Nanobody variants against a TfoX N-terminal domain-containing protein

The target was a TfoX N-terminal domain-containing protein, or possibly one domain of it. Its binding site was formed mostly by strands and loops, and was rich in methionine and phenylalanine, with several charged residues among them.

Target sequence: MAYDNFLADRIRLCLKEKHISFEEKKMMGGLCFMVEDKMCVGVVKDNLMARIDPDIYDKALQKKGCREMDFTGRPMKGFVFVEPEGIDLDQDLNYWIQLCLKYNPKAKSSKKKQP

Starting nanobody (VHH) sequence: ELQLVESGGGLVQAGGSLTVSCAASGDIDGIIIMGWSRQAPGKERELVAEIIGRDPIDYADTVKGRFTISRDNAKNTLYLQMNSLKPEDTAMYYCAALQAIPGKGIRLHWGQGTQVTVSG

All structures and outcomes here were computed, so they are plausible predictions that have not been checked by experiment. Residues are numbered sequentially along each chain, without an antibody numbering scheme.

In the starting design, the binder's I31, M34, I51 and R71 gathered around target F71. CDR2 lay against target V44, K45 and F81, while CDR3 covered target M27, M28, M39, M49, M76 and F79. Each step altered the best design so far, called the parent, and was compared with it.

Step 1, A100->F in CDR3, was predicted to be damaging. The alanine had rested against target M76 and F79, and with phenylalanine the binder could not be placed reliably on the target. A space suited to a methyl group may have been too tight for a ring. The parent was kept.

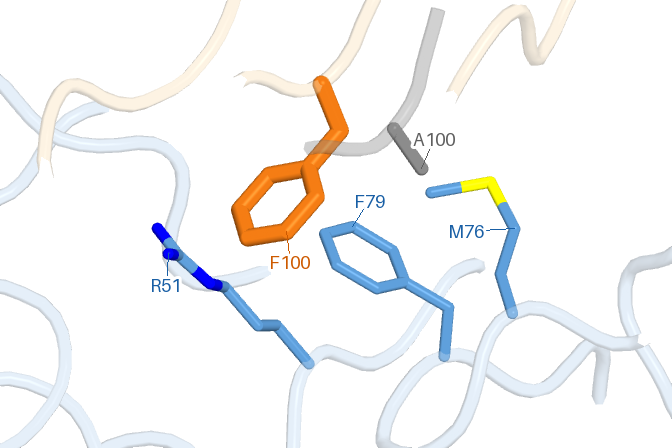
A100->F is shown with the old side chain in gray, the new one in orange, and target R51, M76 and F79 in blue. Each close-up shows one of several predicted models, with close polar atoms joined by dashes; the text counts only contacts that most of the models share.

Step 2, G105->M in CDR3, was expected to reduce affinity. The glycine had only grazed target R51 and F79, and the methionine variant had no dependable binding geometry. A long nonpolar side chain apparently suited this spot poorly, and glycine stayed.

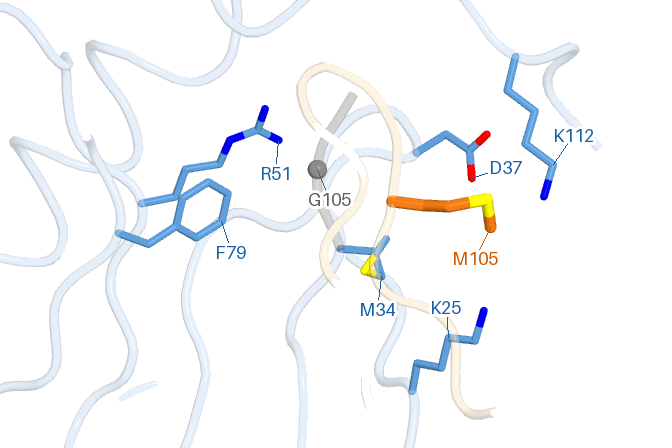
G105->M is shown with target residues including M34, D37, R51 and F79.

Step 3 changed CDR1 with I33->Y, which was predicted to be damaging and was dropped. The isoleucine had lain against target M28 and V44, whereas the variant's position on the target was uncertain. Tyrosine may have been too long or too polar for these aliphatic neighbours.

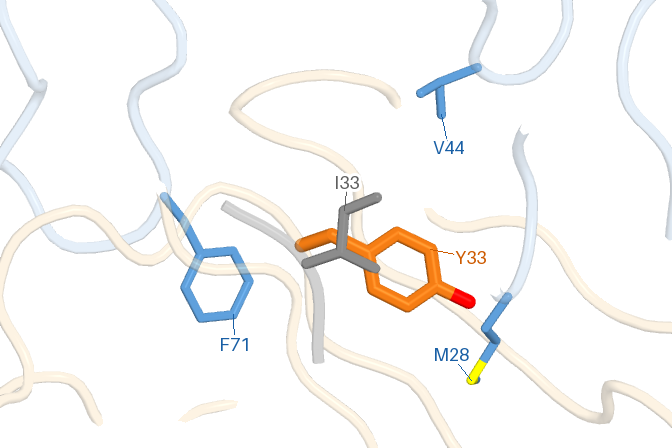
I33->Y is shown with target M28, V44 and F71.

Step 4 combined I32->P in CDR1 with E50->M in CDR2, and the pair was expected to reduce affinity. Binder I32 had contacted target M69, while E50 had only brushed target M1, M28 and G29. No convincing complex emerged for the variant. Proline restricts the backbone and could have distorted CDR1, but the two effects could not be separated, and neither change was kept.

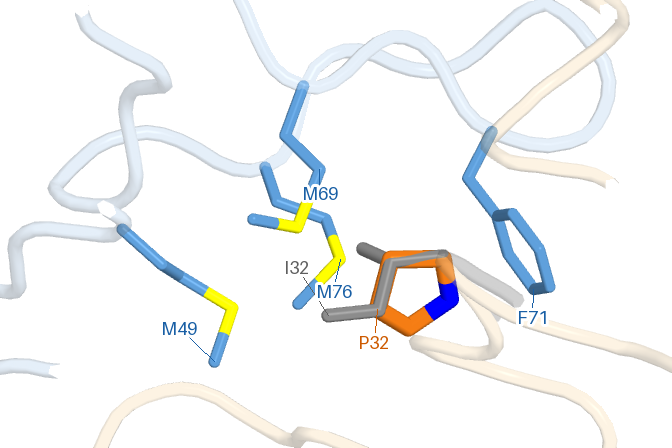
I32->P is shown with target M49, M69, F71 and M76.

Step 5, G105->I in CDR3, was predicted to be damaging. Where glycine had made faint contact with target R51 and F79, isoleucine left the binding arrangement unresolved. Together with the methionine result, this suggested that hydrophobic bulk was unhelpful here, whether branched or flexible. The starting design remained the parent.

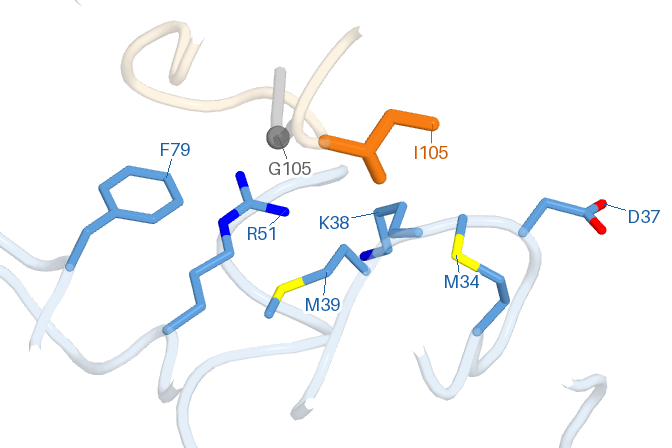
G105->I is shown laid onto the earlier design's pose, with target residues including D37, K38, M39 and R51.

Step 6, Y59->I in CDR2, was predicted to be tolerated. The tyrosine had scarcely reached target M1 and the isoleucine made no lasting contact, so little seemed to depend on this side chain. Elsewhere, binder R54 gained contact with target D70 and binder K104 formed a backbone hydrogen bond with target S110, while binder P56 lost its backbone hydrogen bond to target K45. With no net benefit, the change was not carried forward.

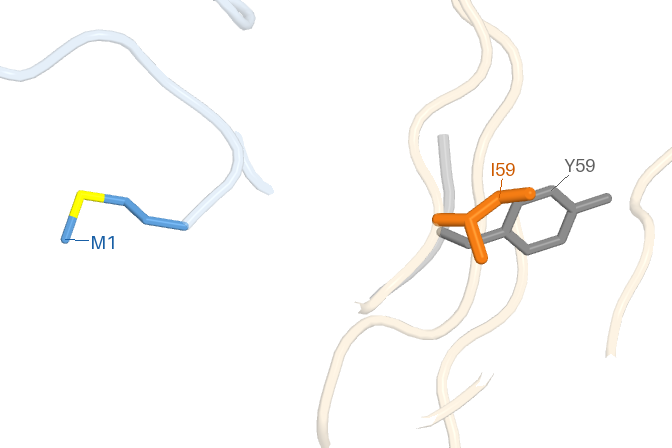
Y59->I is shown with target M1.

Step 7, G105->N in CDR3, was expected to enhance affinity. In place of glycine's marginal contacts, the asparagine hydrogen-bonded to the backbone of target D37 and M39 and lay against target K38. A short amide can donate and accept hydrogen bonds, which probably let it use backbone groups that methionine and isoleucine could not satisfy. Nearby, binder K104 gained a backbone hydrogen bond to target R51, binder I106 traded target F79 for M27, and binder A100 lost contact with target M76. This variant became the parent.

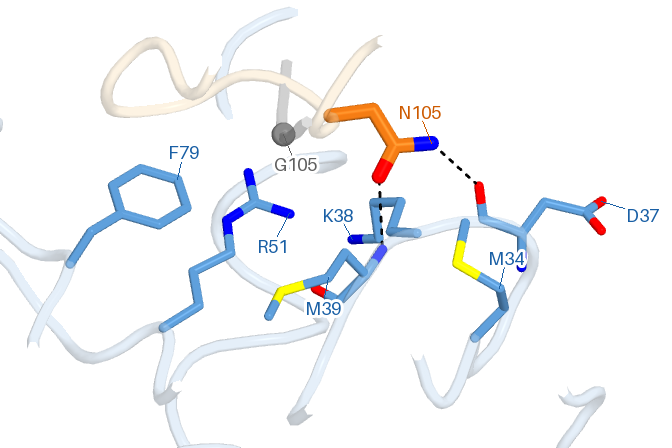
G105->N is shown with target residues including D37, K38, M39 and R51.

Step 8, D29->S in CDR1, was expected to leave affinity about the same. The aspartate had formed a salt bridge with target R74, and the serine had no consistent partner. The bridge therefore seemed to contribute little, as often happens when water competes for both charges. The parent kept D29.

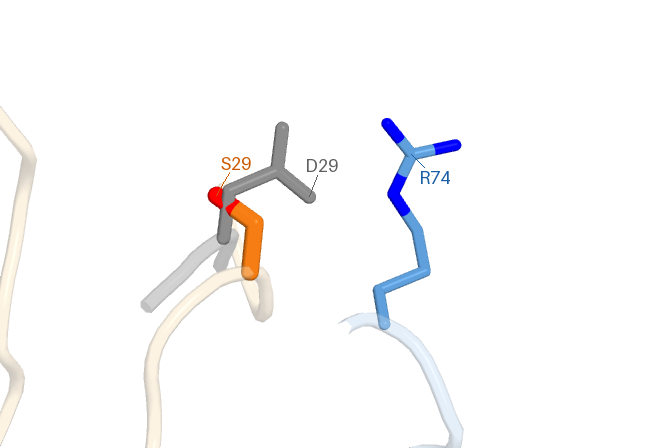
D29->S is shown with target R74.

Step 9, N105->R in CDR3, was predicted to be severely damaging. It removed the amide that had bonded to the backbone of target D37 and M39, and no trustworthy complex was obtained. Arginine was probably too long to make the same bonds, and it would have brought positive charge close to target K38 and R51. Asparagine was retained.

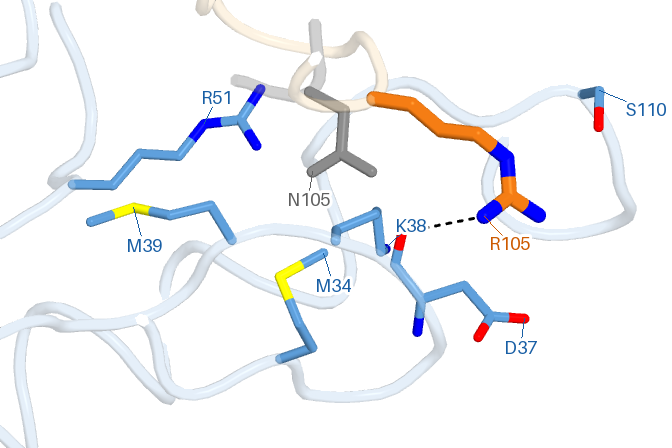
N105->R is shown with target residues including D37, K38, M39 and R51.

Step 10, G30->V in CDR1, was expected to reduce affinity sharply and was discarded. The glycine had only skimmed target M76, and the variant could not be positioned with any certainty, so the contacts did not explain the size of the loss. The loop may have needed glycine's small size or backbone freedom.

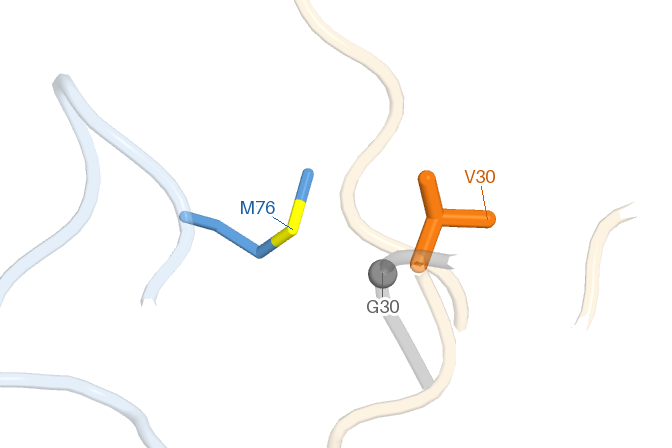
G30->V is shown laid onto the earlier design's pose, with target M76.

Step 11, D55->V in CDR2, was predicted to be highly damaging. The aspartate had formed a salt bridge with target R67, which valine cannot do, and the variant had no clear binding mode. This charge pair may have mattered much more than the one at binder position 29, although a branched valine could also have disturbed the loop. D55 stayed.

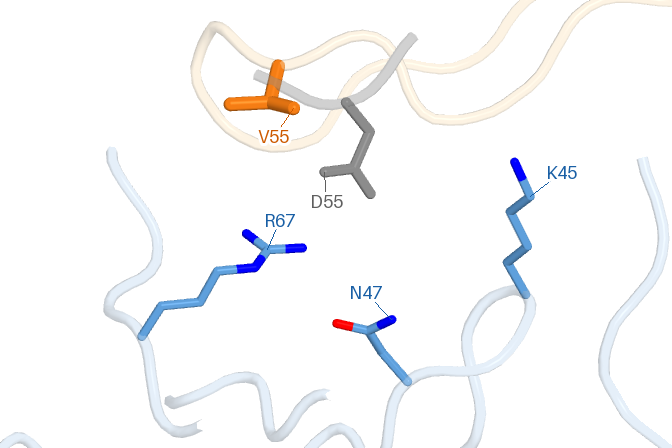
D55->V is shown with target K45, N47 and R67.

Step 12 paired A100->Y with I101->M in CDR3, and a large reduction in affinity was expected. In the parent, A100 had rested on target F79, and I101 had lightly touched target M76 and F79. The variant's placement was unreliable. Crowding by a ring at position 100 would fit step 1, but the methionine could have contributed too. Both changes were dropped.

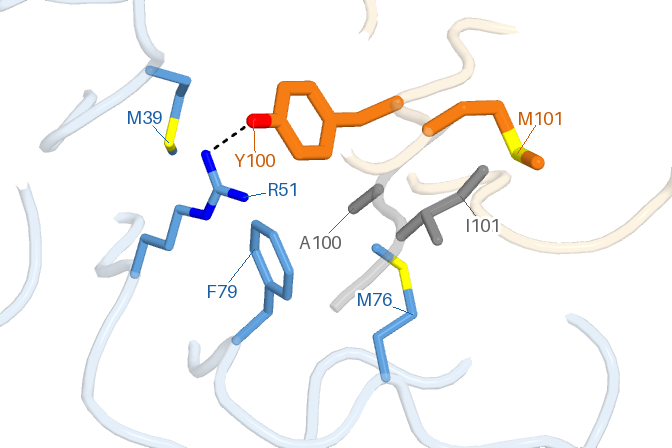
A100->Y and I101->M are shown with target M39, R51, M76 and F79.

Step 13, I31->M in CDR1, was predicted to be damaging. The isoleucine had been part of the cluster around target F71, and the methionine variant gave no well-defined complex. Since both side chains are hydrophobic, the compact, branched shape of isoleucine probably mattered. The parent was unchanged.

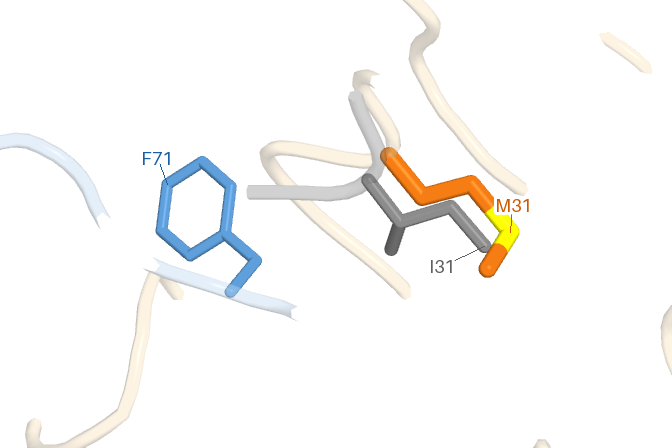
I31->M is shown with target F71.

Step 14 brought A96->V and L98->V into CDR3, and together they were expected to reduce affinity. Binder position 96 still contacted target M28, and position 98 now reached target M28 as well as M27. Binder D58 and I106 also gained contact with target K45 and F79, respectively. These contacts did not account for the loss, and showed that touching more residues need not mean a better fit. Neither valine was kept.

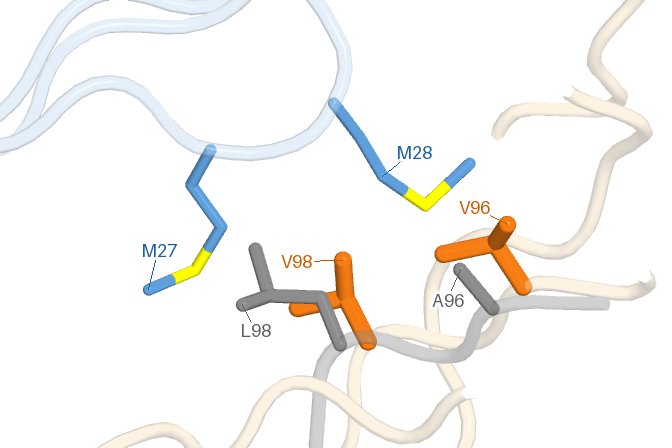
A96->V and L98->V are shown with target M27 and M28.

Step 15 combined D29->S and I32->F in CDR1, a pairing predicted to be advantageous. The isoleucine had contacted target M69 alone, whereas the phenylalanine spanned target M49, M69 and F81. A broad aromatic ring suits such a patch of flexible methionines and another ring. The serine gave up the salt bridge and only grazed target R74. Because D29->S alone had been neutral in the same parent, the gain most likely came from F32. In CDR3, N105 gained a hydrogen bond to target R51, L98 reached target M28, and I106 shifted from target M27 back to F79. Both changes entered the parent.

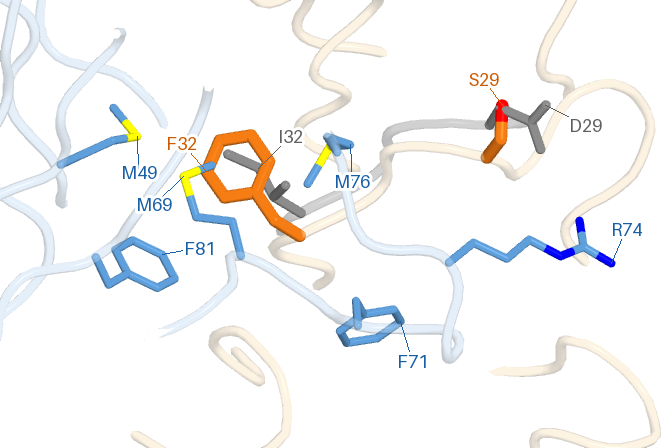
I32->F and D29->S are shown with target residues including M49, M69, R74 and F81.

Step 16, I28->T with F32->L in CDR1, was predicted to be damaging. Binder I28 had lain along target R74, a contact that threonine did not maintain. The leucine kept target M69 and reached M76 but lost M49 and F81, and binder L98 lost target M28. The result fitted a preference for a ring at position 32, although either change could have been responsible. The parent kept I28 and F32.

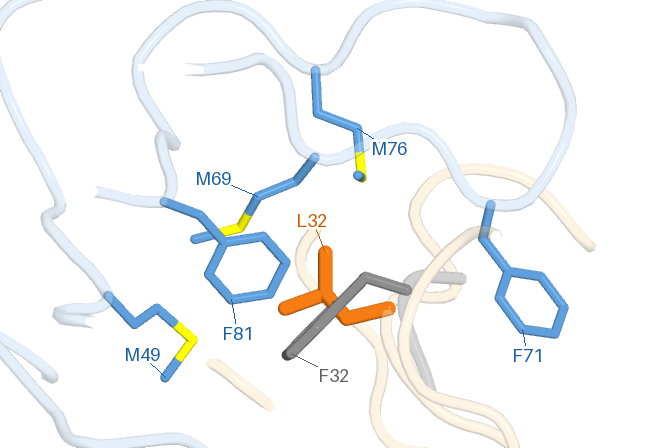
F32->L is shown with target M49, M69, F71, M76 and F81.

Step 17 joined R54->N in CDR2 with A100->S in CDR3, and was expected to reduce affinity greatly. The arginine had made only slight contact with target D70, while the alanine had sat against target M76 and F79. How the variant would bind was unclear. A hydroxyl may have been costly beside those nonpolar residues, but an effect on CDR2 could not be excluded. Both changes were set aside.

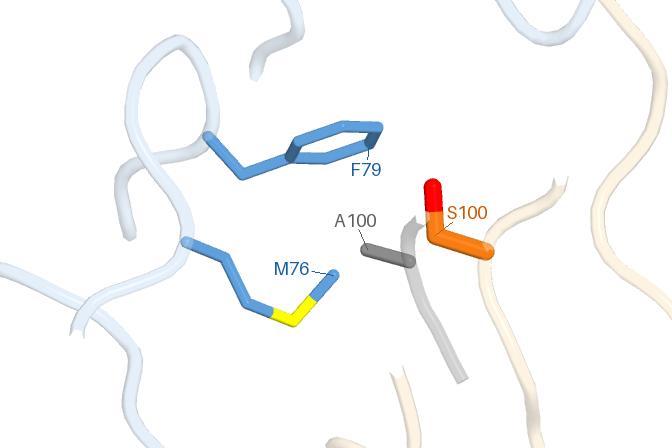
A100->S is shown with target M76 and F79.

Step 18, P56->L in CDR2 with L108->E in CDR3, was predicted to be advantageous. Binder position 56 stayed peripheral, brushing target K45 and now N47. Binder L108 had rested on target M28, whereas the glutamate lay against target M27 and hydrogen-bonded to the backbone of target M28. Glutamate can offer a short nonpolar stem to a methionine while its tip accepts a bond from a backbone amide. Elsewhere, binder D58 gained a salt bridge with target K45, binder R54 a backbone hydrogen bond with target D70, and binder I28 a contact with target T72. Removing the proline may have let CDR2 adjust, but neither change was tested alone. Both were carried forward.

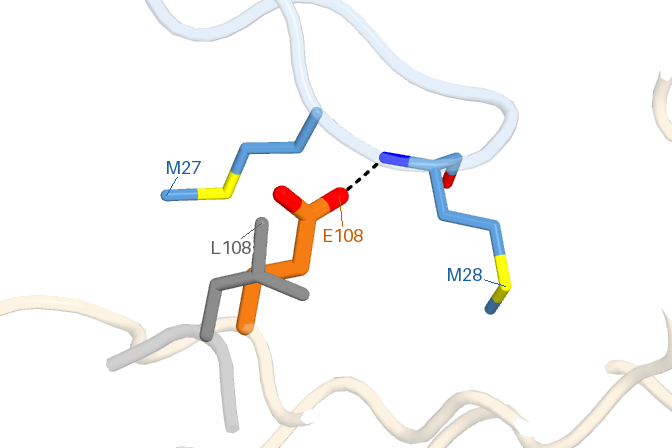
L108->E is shown with target M27 and M28.

Step 19, E50->L in CDR2, was expected to enhance affinity. The glutamate had contacted target M1, and the leucine reached both target M1 and M28. Replacing a charge with a nonpolar side chain plausibly suited these methionines. Any similar benefit from E50->M in step 4 could have been masked by the accompanying proline. Binder I57 gained a backbone hydrogen bond to target K45, while binder I33 lost target M28, and binder I106 and E108 lost target M27. The change was kept.

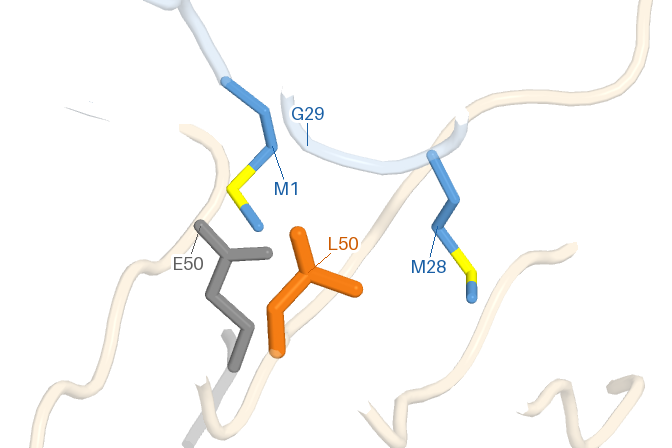
E50->L is shown with target M1, M28 and G29.

The best design overall carried D29->S, I32->F, E50->L, P56->L, G105->N and L108->E. It was predicted to be far better than the starting design, and its interface was modelled with confidence.

Final sequence: ELQLVESGGGLVQAGGSLTVSCAASGDISGIFIMGWSRQAPGKERELVALIIGRDLIDYADTVKGRFTISRDNAKNTLYLQMNSLKPEDTAMYYCAALQAIPGKNIREHWGQGTQVTVSG

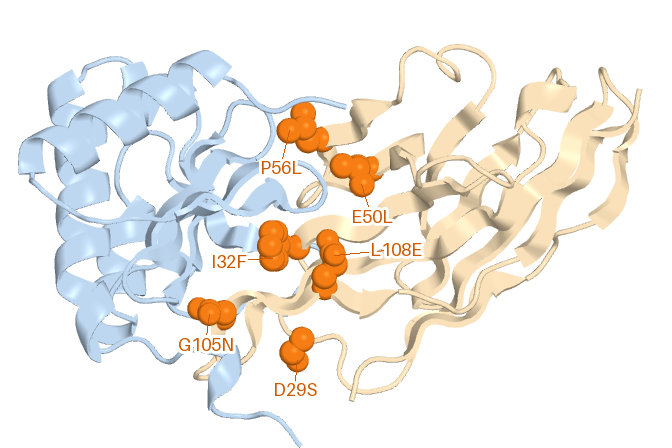
The whole final complex is shown with the target in pale blue, the binder in pale orange, and the side chains that differ from the start as orange spheres.

The predictions favored a binder that met this target's methionines and phenylalanines with closely fitted nonpolar side chains. That meant an aromatic ring at binder position 32 against target M49, M69 and F81, leucine at binder position 50 against target M1 and M28, and isoleucine at binder position 31 in the cluster around target F71. In CDR3, A96 and L98 covered target M27 and M28, A100 fitted against target M76 and F79, and I106 lay on target M39, M49 and F79.

Among polar residues, they favored a short amide at binder position 105 for the backbone of target D37 and M39, and aspartate at binder position 55 opposite target R67. Glutamate at binder position 108, bonding to the backbone of target M28, was favored in combination with binder L56. Binder positions 29 and 59 tolerated the substitutions tried. The predictions argued against hydrophobic or long, positively charged side chains at binder position 105, aromatic rings at 33 or 100, and valine in place of the binder's G30 or D55.